Client: My starting design is an 84-residue minibinder: MIEDIEELLALAKELKRRGVNSVDDLMDEIAKLFMKVDHKNNPILVHIVLRQLEPMNDGEISVAETIERIEEKSEEALAELRAQ

Its target is NADPH-dependent 7-cyano-7-deazaguanine reductase from Acidithiobacillus ferrooxidans: MPSQPSRELERFSNPHPERDYVVHMDLPEFTCLCPLTGQPDFAHFMLDFIPDQHNVELKSLKLYLWSFRDEGAFHEAMTNRIADDLIGLINPRYLRLLGRWYVRGGITTDVLIEHRQPGWQNPDILGQLPTVRWAQHQPGH

Here is the predicted structure of the unmutated complex.
């Protein structure tokens, strides 16, 4: 049965709000459109968050990301929009979204967004997050 | 869905024949294909392309190898779809 794109993100209750834990999601197949040319743009998103009361529901996130395939947006605007929508949905203790936008016209763009709830601190668990790897465009062999 | 993957396979074979070795040339041809086909409703097409572009973008494989992988994965996907 074919799914349809939807902008409706869903959440569910955090099963273990008494501890900090990291949810890491690798989202490698994002597309949208260049707002100036209408050509497809491509991105690999890497999402890390520490939930407070809620988690994002995975199927709704998949359909939400799919819904942007027809939307024109600058790389910075799209990455920030996705981060803001997730923050507004689940109000996480911590969120980091890295958007690695594939090369177009000889330029790659990486956008990193970090959010923390006011007053929350956990430097030990933050030290355990995956290392941020910026895109390394090298001449092909 | 099958027709779009056939277009991708044909593109990969043409790029291989031309000896394309420029990242920008490959990316331009992929963008042209995506504008021509209904990539928005073909997740298999998007998956094939983006999974091969990532290691090239990280400098792990060459443009020529990326094209060969796109060809191989397109053939695999077509075989699977035609068997259903």
């Amino acid at each position: 049965m074919p799914s349809q794109p939807s902008r409706e993100l869903e959440r569910f209750s955090n099963p273990h709000p008494e501890r900090d834990y990291v949810v890491h999601m690798d989202l490698p197949e994002f597309t949208c459109l260049c707002p100036l040319t209408g050509q497809p743009d491509f991105a690999h998103f890497m999402l890390d968050f520490i939930p407070d009361q809620h988690n994002v529901e995975l199927k709704s996130l998949k359909l939400y990301l799919w819904s942007f395939r027809d939307e024109g947006a600058f790389h910075e605007a799209m990455t920030n929009r996705i981060a803001d929508d997730l923050i507004g949905l689940i109000n996480p203790r911590y969120l980091r979204l890295l958007g690695r936008w594939y090369v177009r016209g000889g330029i790659t763009t990486d956008v990193l967004i970090e959010h923390r709830q006011p007053g929350w601190q956990n430097p030990d668990i933050l030290g355990q997050l995956p290392t941020v790897r910026w895109a390394q465009h090298q001449p092909g062999h | 869905m099958i027709e779009d993957i056939e277009e991708l396979l044909a593109l990969a074979k043409e790029l291989k024949r031309r000896g394309v070795n420029s990242v920008d040339d490959l990316m331009d041809e992929i963008a042209k294909l995506f504008m021509k086909v209904d990539h928005k409703n073909n997740p298999i097409l998007v998956h094939i392309v983006l999974r091969q572009l990532e290691p090239m973008n990280d400098g792990e494989i060459s443009v020529a190898e990326t094209i060969e992988r796109i060809e191989e994965k397109s053939e695999e996907a077509l075989a699977e779809l035609r068997a259903q």

How does it sit?

Consultant: Binder helix 2 lies against target P40 and F42, the following loop reaches target W66, R69 and D70, and helix 3 meets target E29, H44, R100 and Y102. All structures and binding changes here are computed predictions, not observations.

Client: What does the binder mutation L50V do?

Consultant: L50, in helix 3, rests against target E29 and F42. Shortening it is expected to make little difference, so the start remains the working design. No reliable placement emerges to explain why.

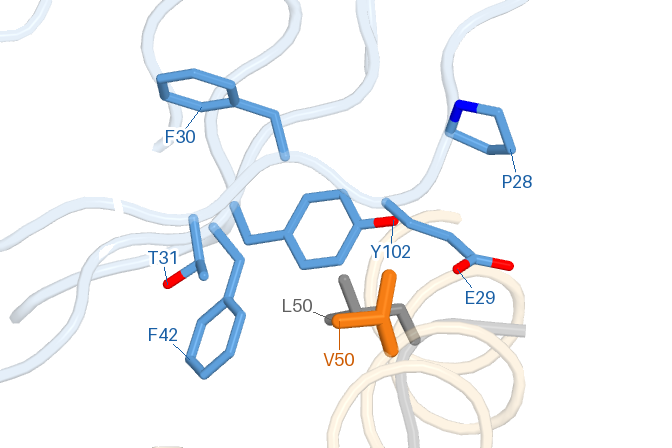
L50V is shown near target E29 and F42, with the old side chain gray, the new orange and target residues blue. Dashes in these pictures mark polar contacts in a single prediction; the description keeps to bonds found in a majority of the models.

Client: And A31E, M35K and H47R together?

Consultant: In helix 2, A31 grazes target P40 and R104, and M35 touches target Q39; in helix 3, H47 hydrogen-bonds to target E29. The trio is expected to hurt. Its placement is too uncertain to suggest a cause.

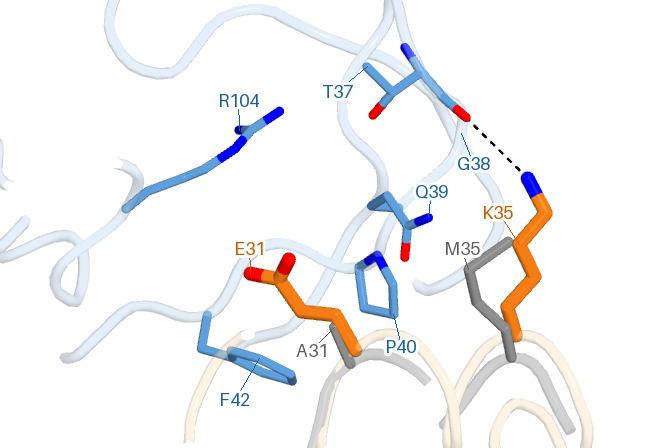
M35K and A31E appear with target Q39, P40 and R104.

Client: What about M27W, H47K and D58E?

Consultant: M27, in helix 2, contacts target F42, H47 bonds to target E29, and D58, in helix 3, forms a salt bridge with target R100. This mutant is expected to hurt binding, with no dependable structure to interpret.

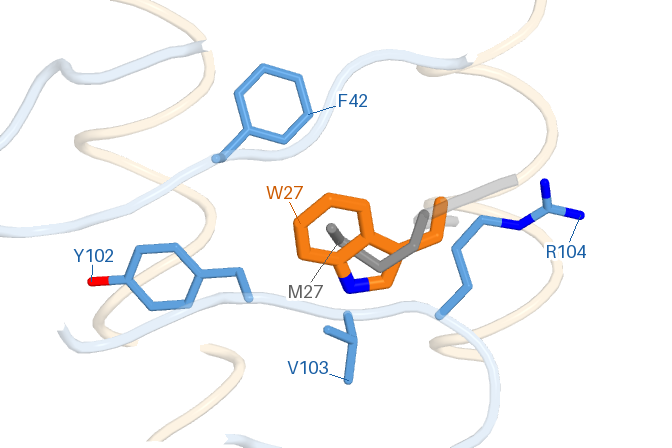
M27W is drawn beside target F42, Y102 and R104.

Client: Suppose L50V comes with D24E and T66A?

Consultant: Besides L50's contacts with target E29 and F42, D24 in helix 2 bonds to the backbone of target G106; T66, in helix 4, has no stable contact. These mutations are expected to hurt. The geometry is unresolved, but L50V's neutrality alone suggests the others contribute.

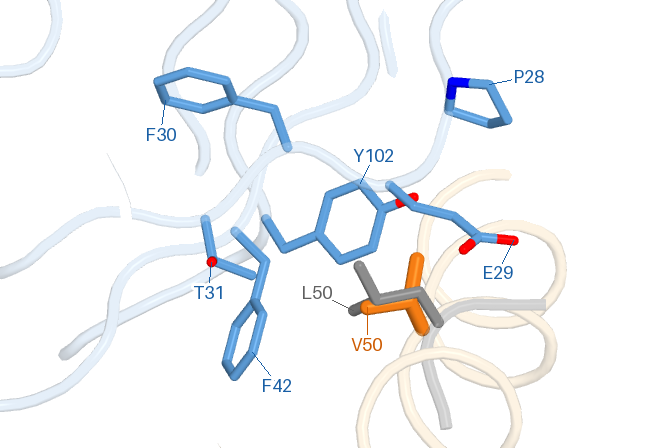
L50V is shown among target E29, T31 and F42.

Client: And L50V with M35K and E54S?

Consultant: M35 meets target Q39, L50 meets target E29 and F42, and E54, in helix 3, hydrogen-bonds to target H44. Predicted binding stays about level. The binder shifts, V50 and S54 keep those partners, and K35 has no lasting contact. Nothing is carried forward.

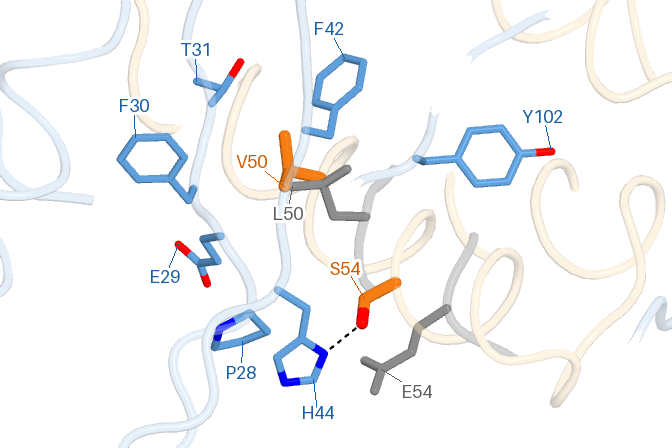
L50V and E54S appear with target E29, F42 and H44.

Client: How about L50A, N57Q and D58E?

Consultant: All lie in helix 3: L50 on target E29 and F42, N57 skimming target Y102, V103 and T108, and D58 paired with target R100. Together they are expected to help, and this becomes the working design. A50 and E58 keep their partners, while Q57 settles against those three residues and bonds to target V103's backbone. Glutamine's extra reach may matter, though no mutation is isolated.

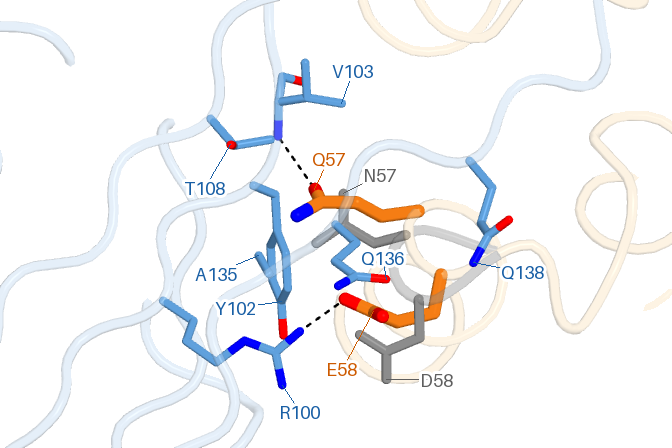
N57Q and D58E are drawn with target R100, Y102, V103 and T108.

Client: What does E54Y do?

Consultant: E54 now bonds to target H44, touches target Y102 and pairs with target R100. Tyrosine is expected to hurt. It lies against both rings but loses the hydrogen bond and salt bridge, so bulk probably substitutes poorly for polar contact.

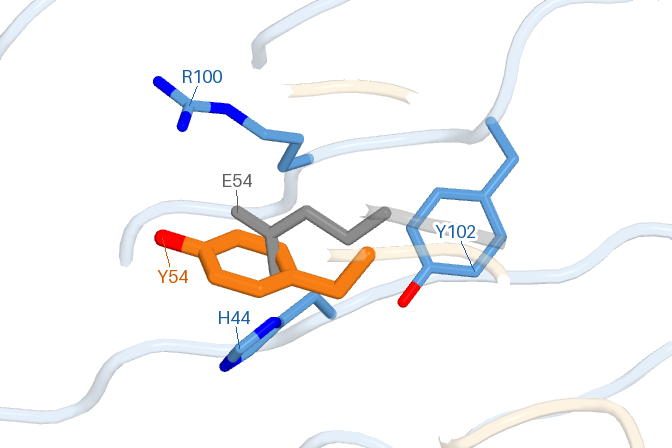
E54Y is shown beside target H44, R100 and Y102.

Client: And A31V, P43E and E54S?

Consultant: A31 touches target Q39 and P40; P43, in helix 3, touches target W66; E54 engages target H44, R100 and Y102. The combination is expected to help and joins the working design. V31 and E43 retain the packing, E43 adds a hydrogen bond to target S3, and S54 still bonds to target H44. Valine may fill its space better, but the credit cannot be divided.

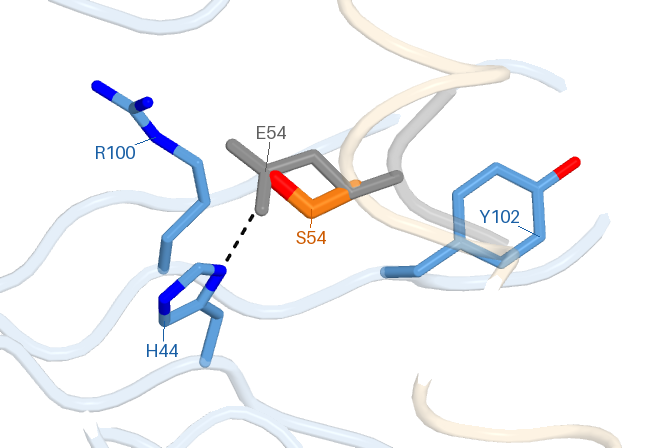
E54S appears with target H44, R100 and Y102.

Client: What about V23H?

Consultant: V23, in helix 2, leans on target H141. No real change is expected, and valine stays. Histidine only brushes target Y102 and H137, suggesting this position contributes little.

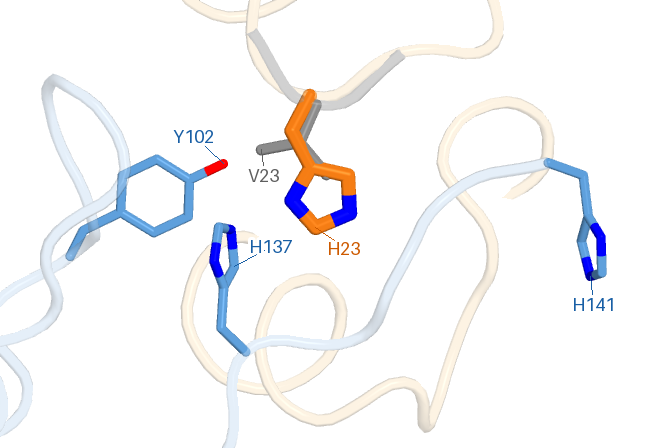
V23H is drawn near target Y102, H137 and H141.

Client: How do F34Y, E43V and H47Y fare?

Consultant: F34, in helix 2, covers target P40 and F42, E43 meets target S3 and W66, and H47 bonds to target E29. They are expected to hurt. The binder shifts; all three still pack, but the hydrogen bonds to target S3 and E29 disappear, a plausible cost.

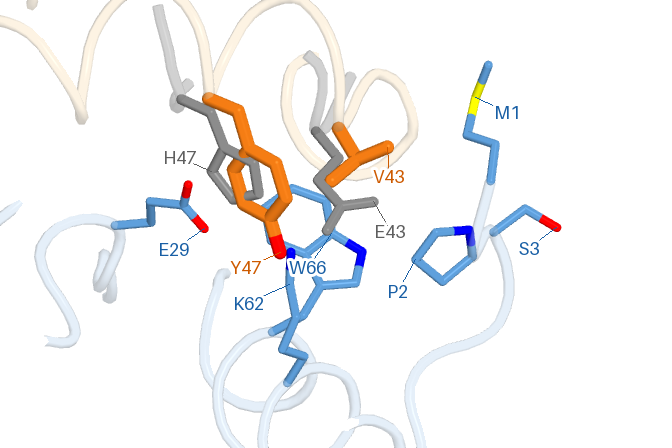
E43V and H47Y appear with target M1, E29, K62 and W66.

Client: And N21Q, K40W and L53W?

Consultant: Loop residue N21 has no settled partner, loop residue K40 touches target D70 and bonds through its backbone to target R69, and L53, in helix 3, touches target F42. Expect this set to hurt. Q21 reaches target H141, W40 target W66, and W53 target Y102. However, that backbone bond goes, as does binder D28's salt bridge to target R104, perhaps because the large rings disturb the fit.

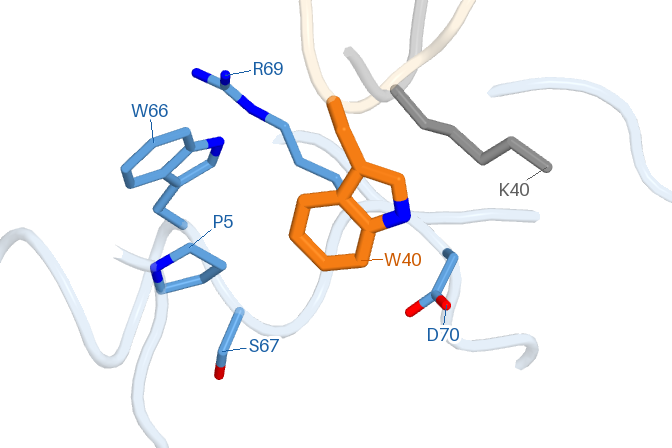
K40W is shown among target P5, W66, R69 and D70.

Client: What does H39Y do?

Consultant: H39, in the loop after helix 2, rests on target P40. Tyrosine is expected to help slightly and enters the working design. It touches the same proline, so the contacts do not explain the gain.

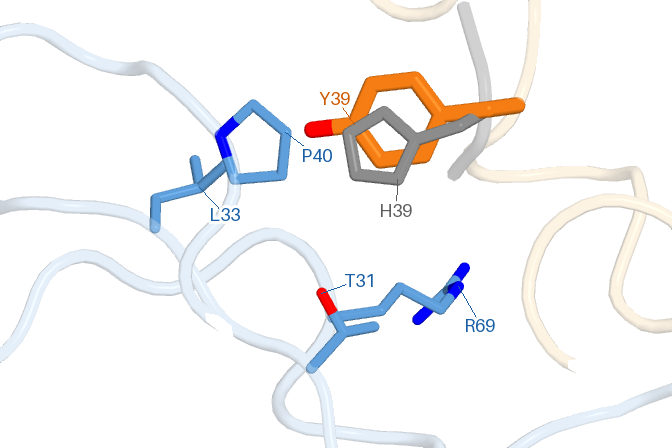
H39Y appears with target T31, L33, P40 and R69.

Client: And H47R alone?

Consultant: H47 hydrogen-bonds to target E29. Arginine is predicted to be roughly neutral, so histidine stays. R47 forms a salt bridge with that glutamate but approaches target K62, where repulsion may cancel the benefit.

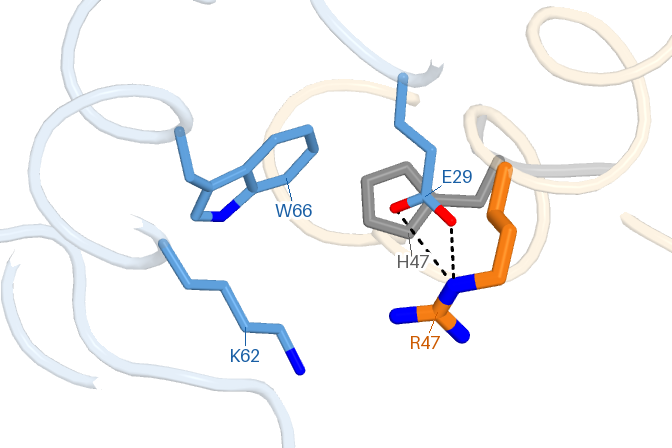
H47R is drawn beside target E29, K62 and W66.

Client: What about Y39W, S54E and E58D?

Consultant: Y39 touches target P40, S54 bonds to target H44 and Y102, and E58 pairs with target R100. This mutant is expected to hurt binding. W39 spreads onto target T31, L33 and R69, and both acids pair with target R100. Losses elsewhere, including binder D28's bridge to target R104, may outweigh that.

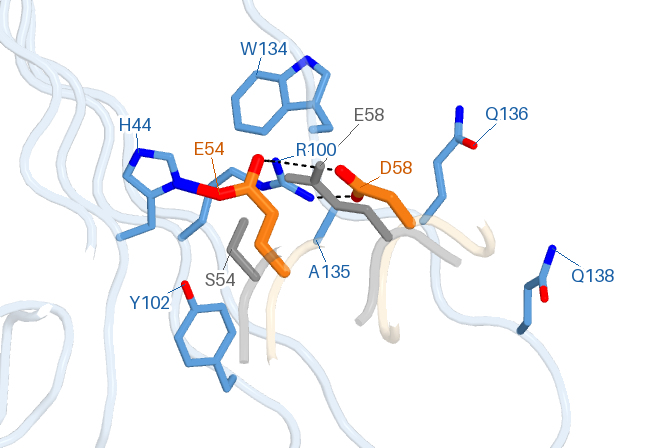
S54E and E58D appear with target H44, R100 and Y102.

Client: And K40F, L53I and Q57L?

Consultant: K40 meets target R69 and D70, L53 target F42 and Y102, and Q57 target Y102 and T108. These are expected to hurt badly. F40 and I53 keep their partners, but L57 loses target T108 and the binder shifts. Replacing two polar side chains with hydrophobic ones may unsettle the fit.

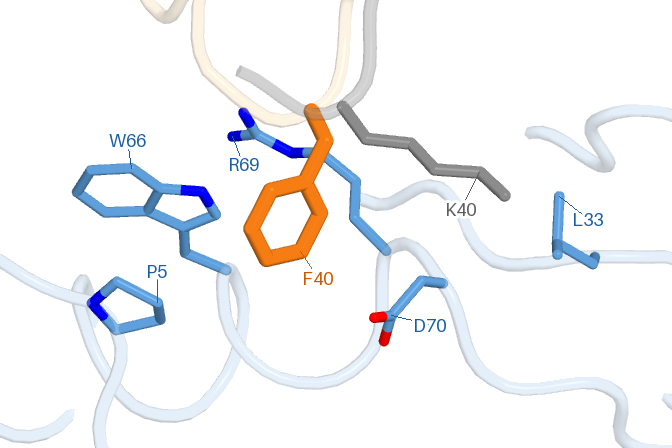
K40F is shown with target P5, W66, R69 and D70.

Client: How about E43N, A50H and S54E?

Consultant: E43 touches target W66, A50 target E29 and F42, and S54 target H44 and Y102. The set is expected to hurt. N43 and H50 gain hydrogen bonds to target R69 and T31 respectively, but E54 approaches target D26. Charge repulsion, or crowding by histidine, could be responsible.

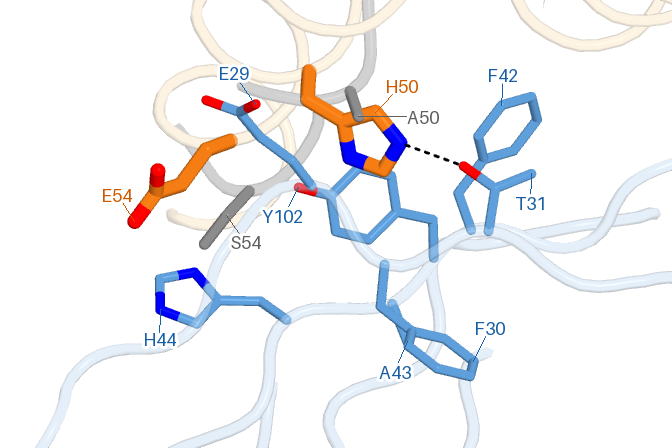
A50H and S54E are drawn with target E29, T31, F42 and H44.

Client: What do V31Q, E43P and R51E do?

Consultant: V31 sits on target Q39 and P40, and E43 on target W66; R51, in helix 3, touches target P28 and forms a salt bridge with target E29. They are expected to hurt greatly. Q31 bonds to target P40 and R104, and P43 keeps target W66, but E51 disengages, probably repelled by target E29.

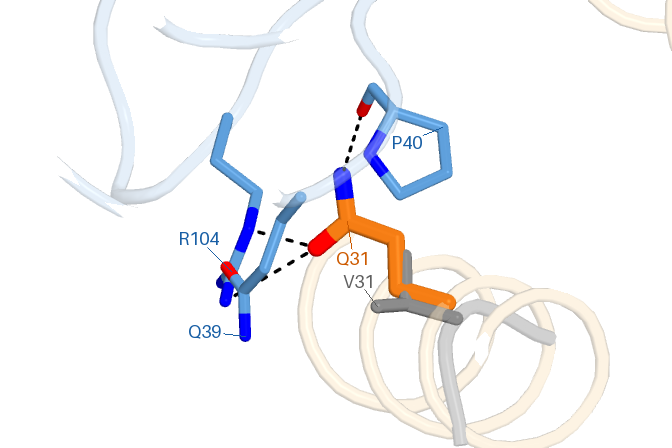
V31Q appears beside target Q39, P40 and R104.

Client: And V31Q, M35K and R51Q?

Consultant: V31 contacts target Q39 and P40, which M35 only skims, and R51 pairs with target E29. This too is expected to hurt severely. Q31 makes scant contact, K35 reaches target Q39, and Q51 hydrogen-bonds to target E29 without a charge pair. Both V31Q mutants also remove R51, so either loss could be the cause.

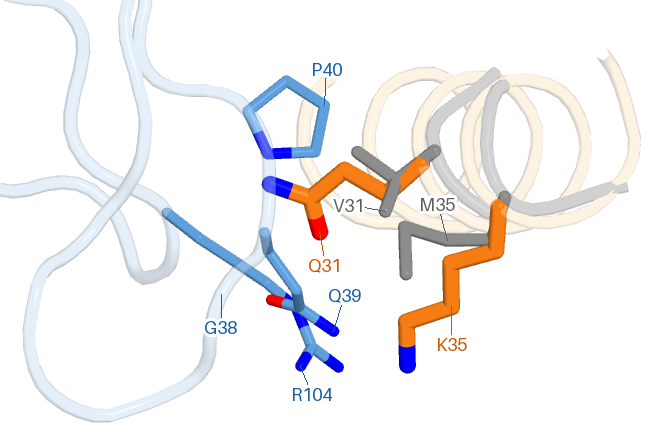
V31Q and M35K are shown with target G38, Q39, P40 and R104.

Client: Which design comes out best?

Consultant: The one carrying A31V, H39Y, P43E, L50A, E54S, N57Q and D58E: MIEDIEELLALAKELKRRGVNSVDDLMDEIVKLFMKVDYKNNEILVHIVARQLSPMQEGEISVAETIERIEEKSEEALAELRAQ

It is predicted to bind far better than the start, with moderate confidence in its interface.

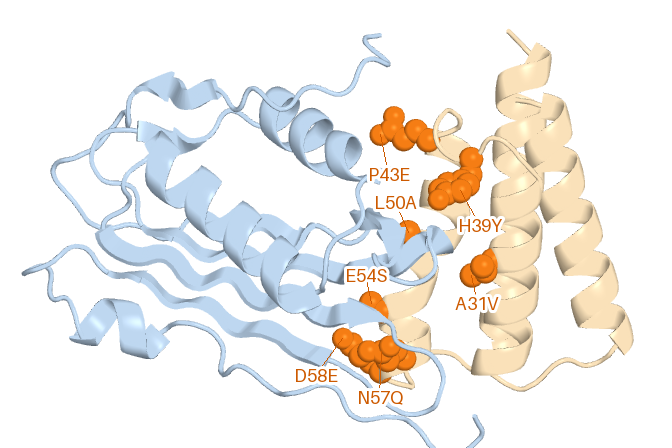
The final complex shows the target pale blue and the binder pale orange, with side chains changed from the start as orange spheres.

Client: So what does this target want?

Consultant: The predictions favor hydrophobic cover over target P40 and F42, supplied by binder M27, V31, F34, Y39 and L53, with a compact residue at binder position 50. Around that, they favor matched polar partners: binder H47 and R51 at target E29, a small hydrogen-bonding S54 at target H44, Q57 reaching target Y102 and T108, and acidic D28 and E58 facing target R104 and R100. Binder K40 and E43 hold the edge along target W66, R69 and D70.

They disfavor tyrosine at binder position 54, and combinations that put aromatics at 40 or replace V31 and R51 together. Most of these preferences come from grouped mutations, so individual roles remain inferences, and extra contacts alone do not ensure better predicted binding.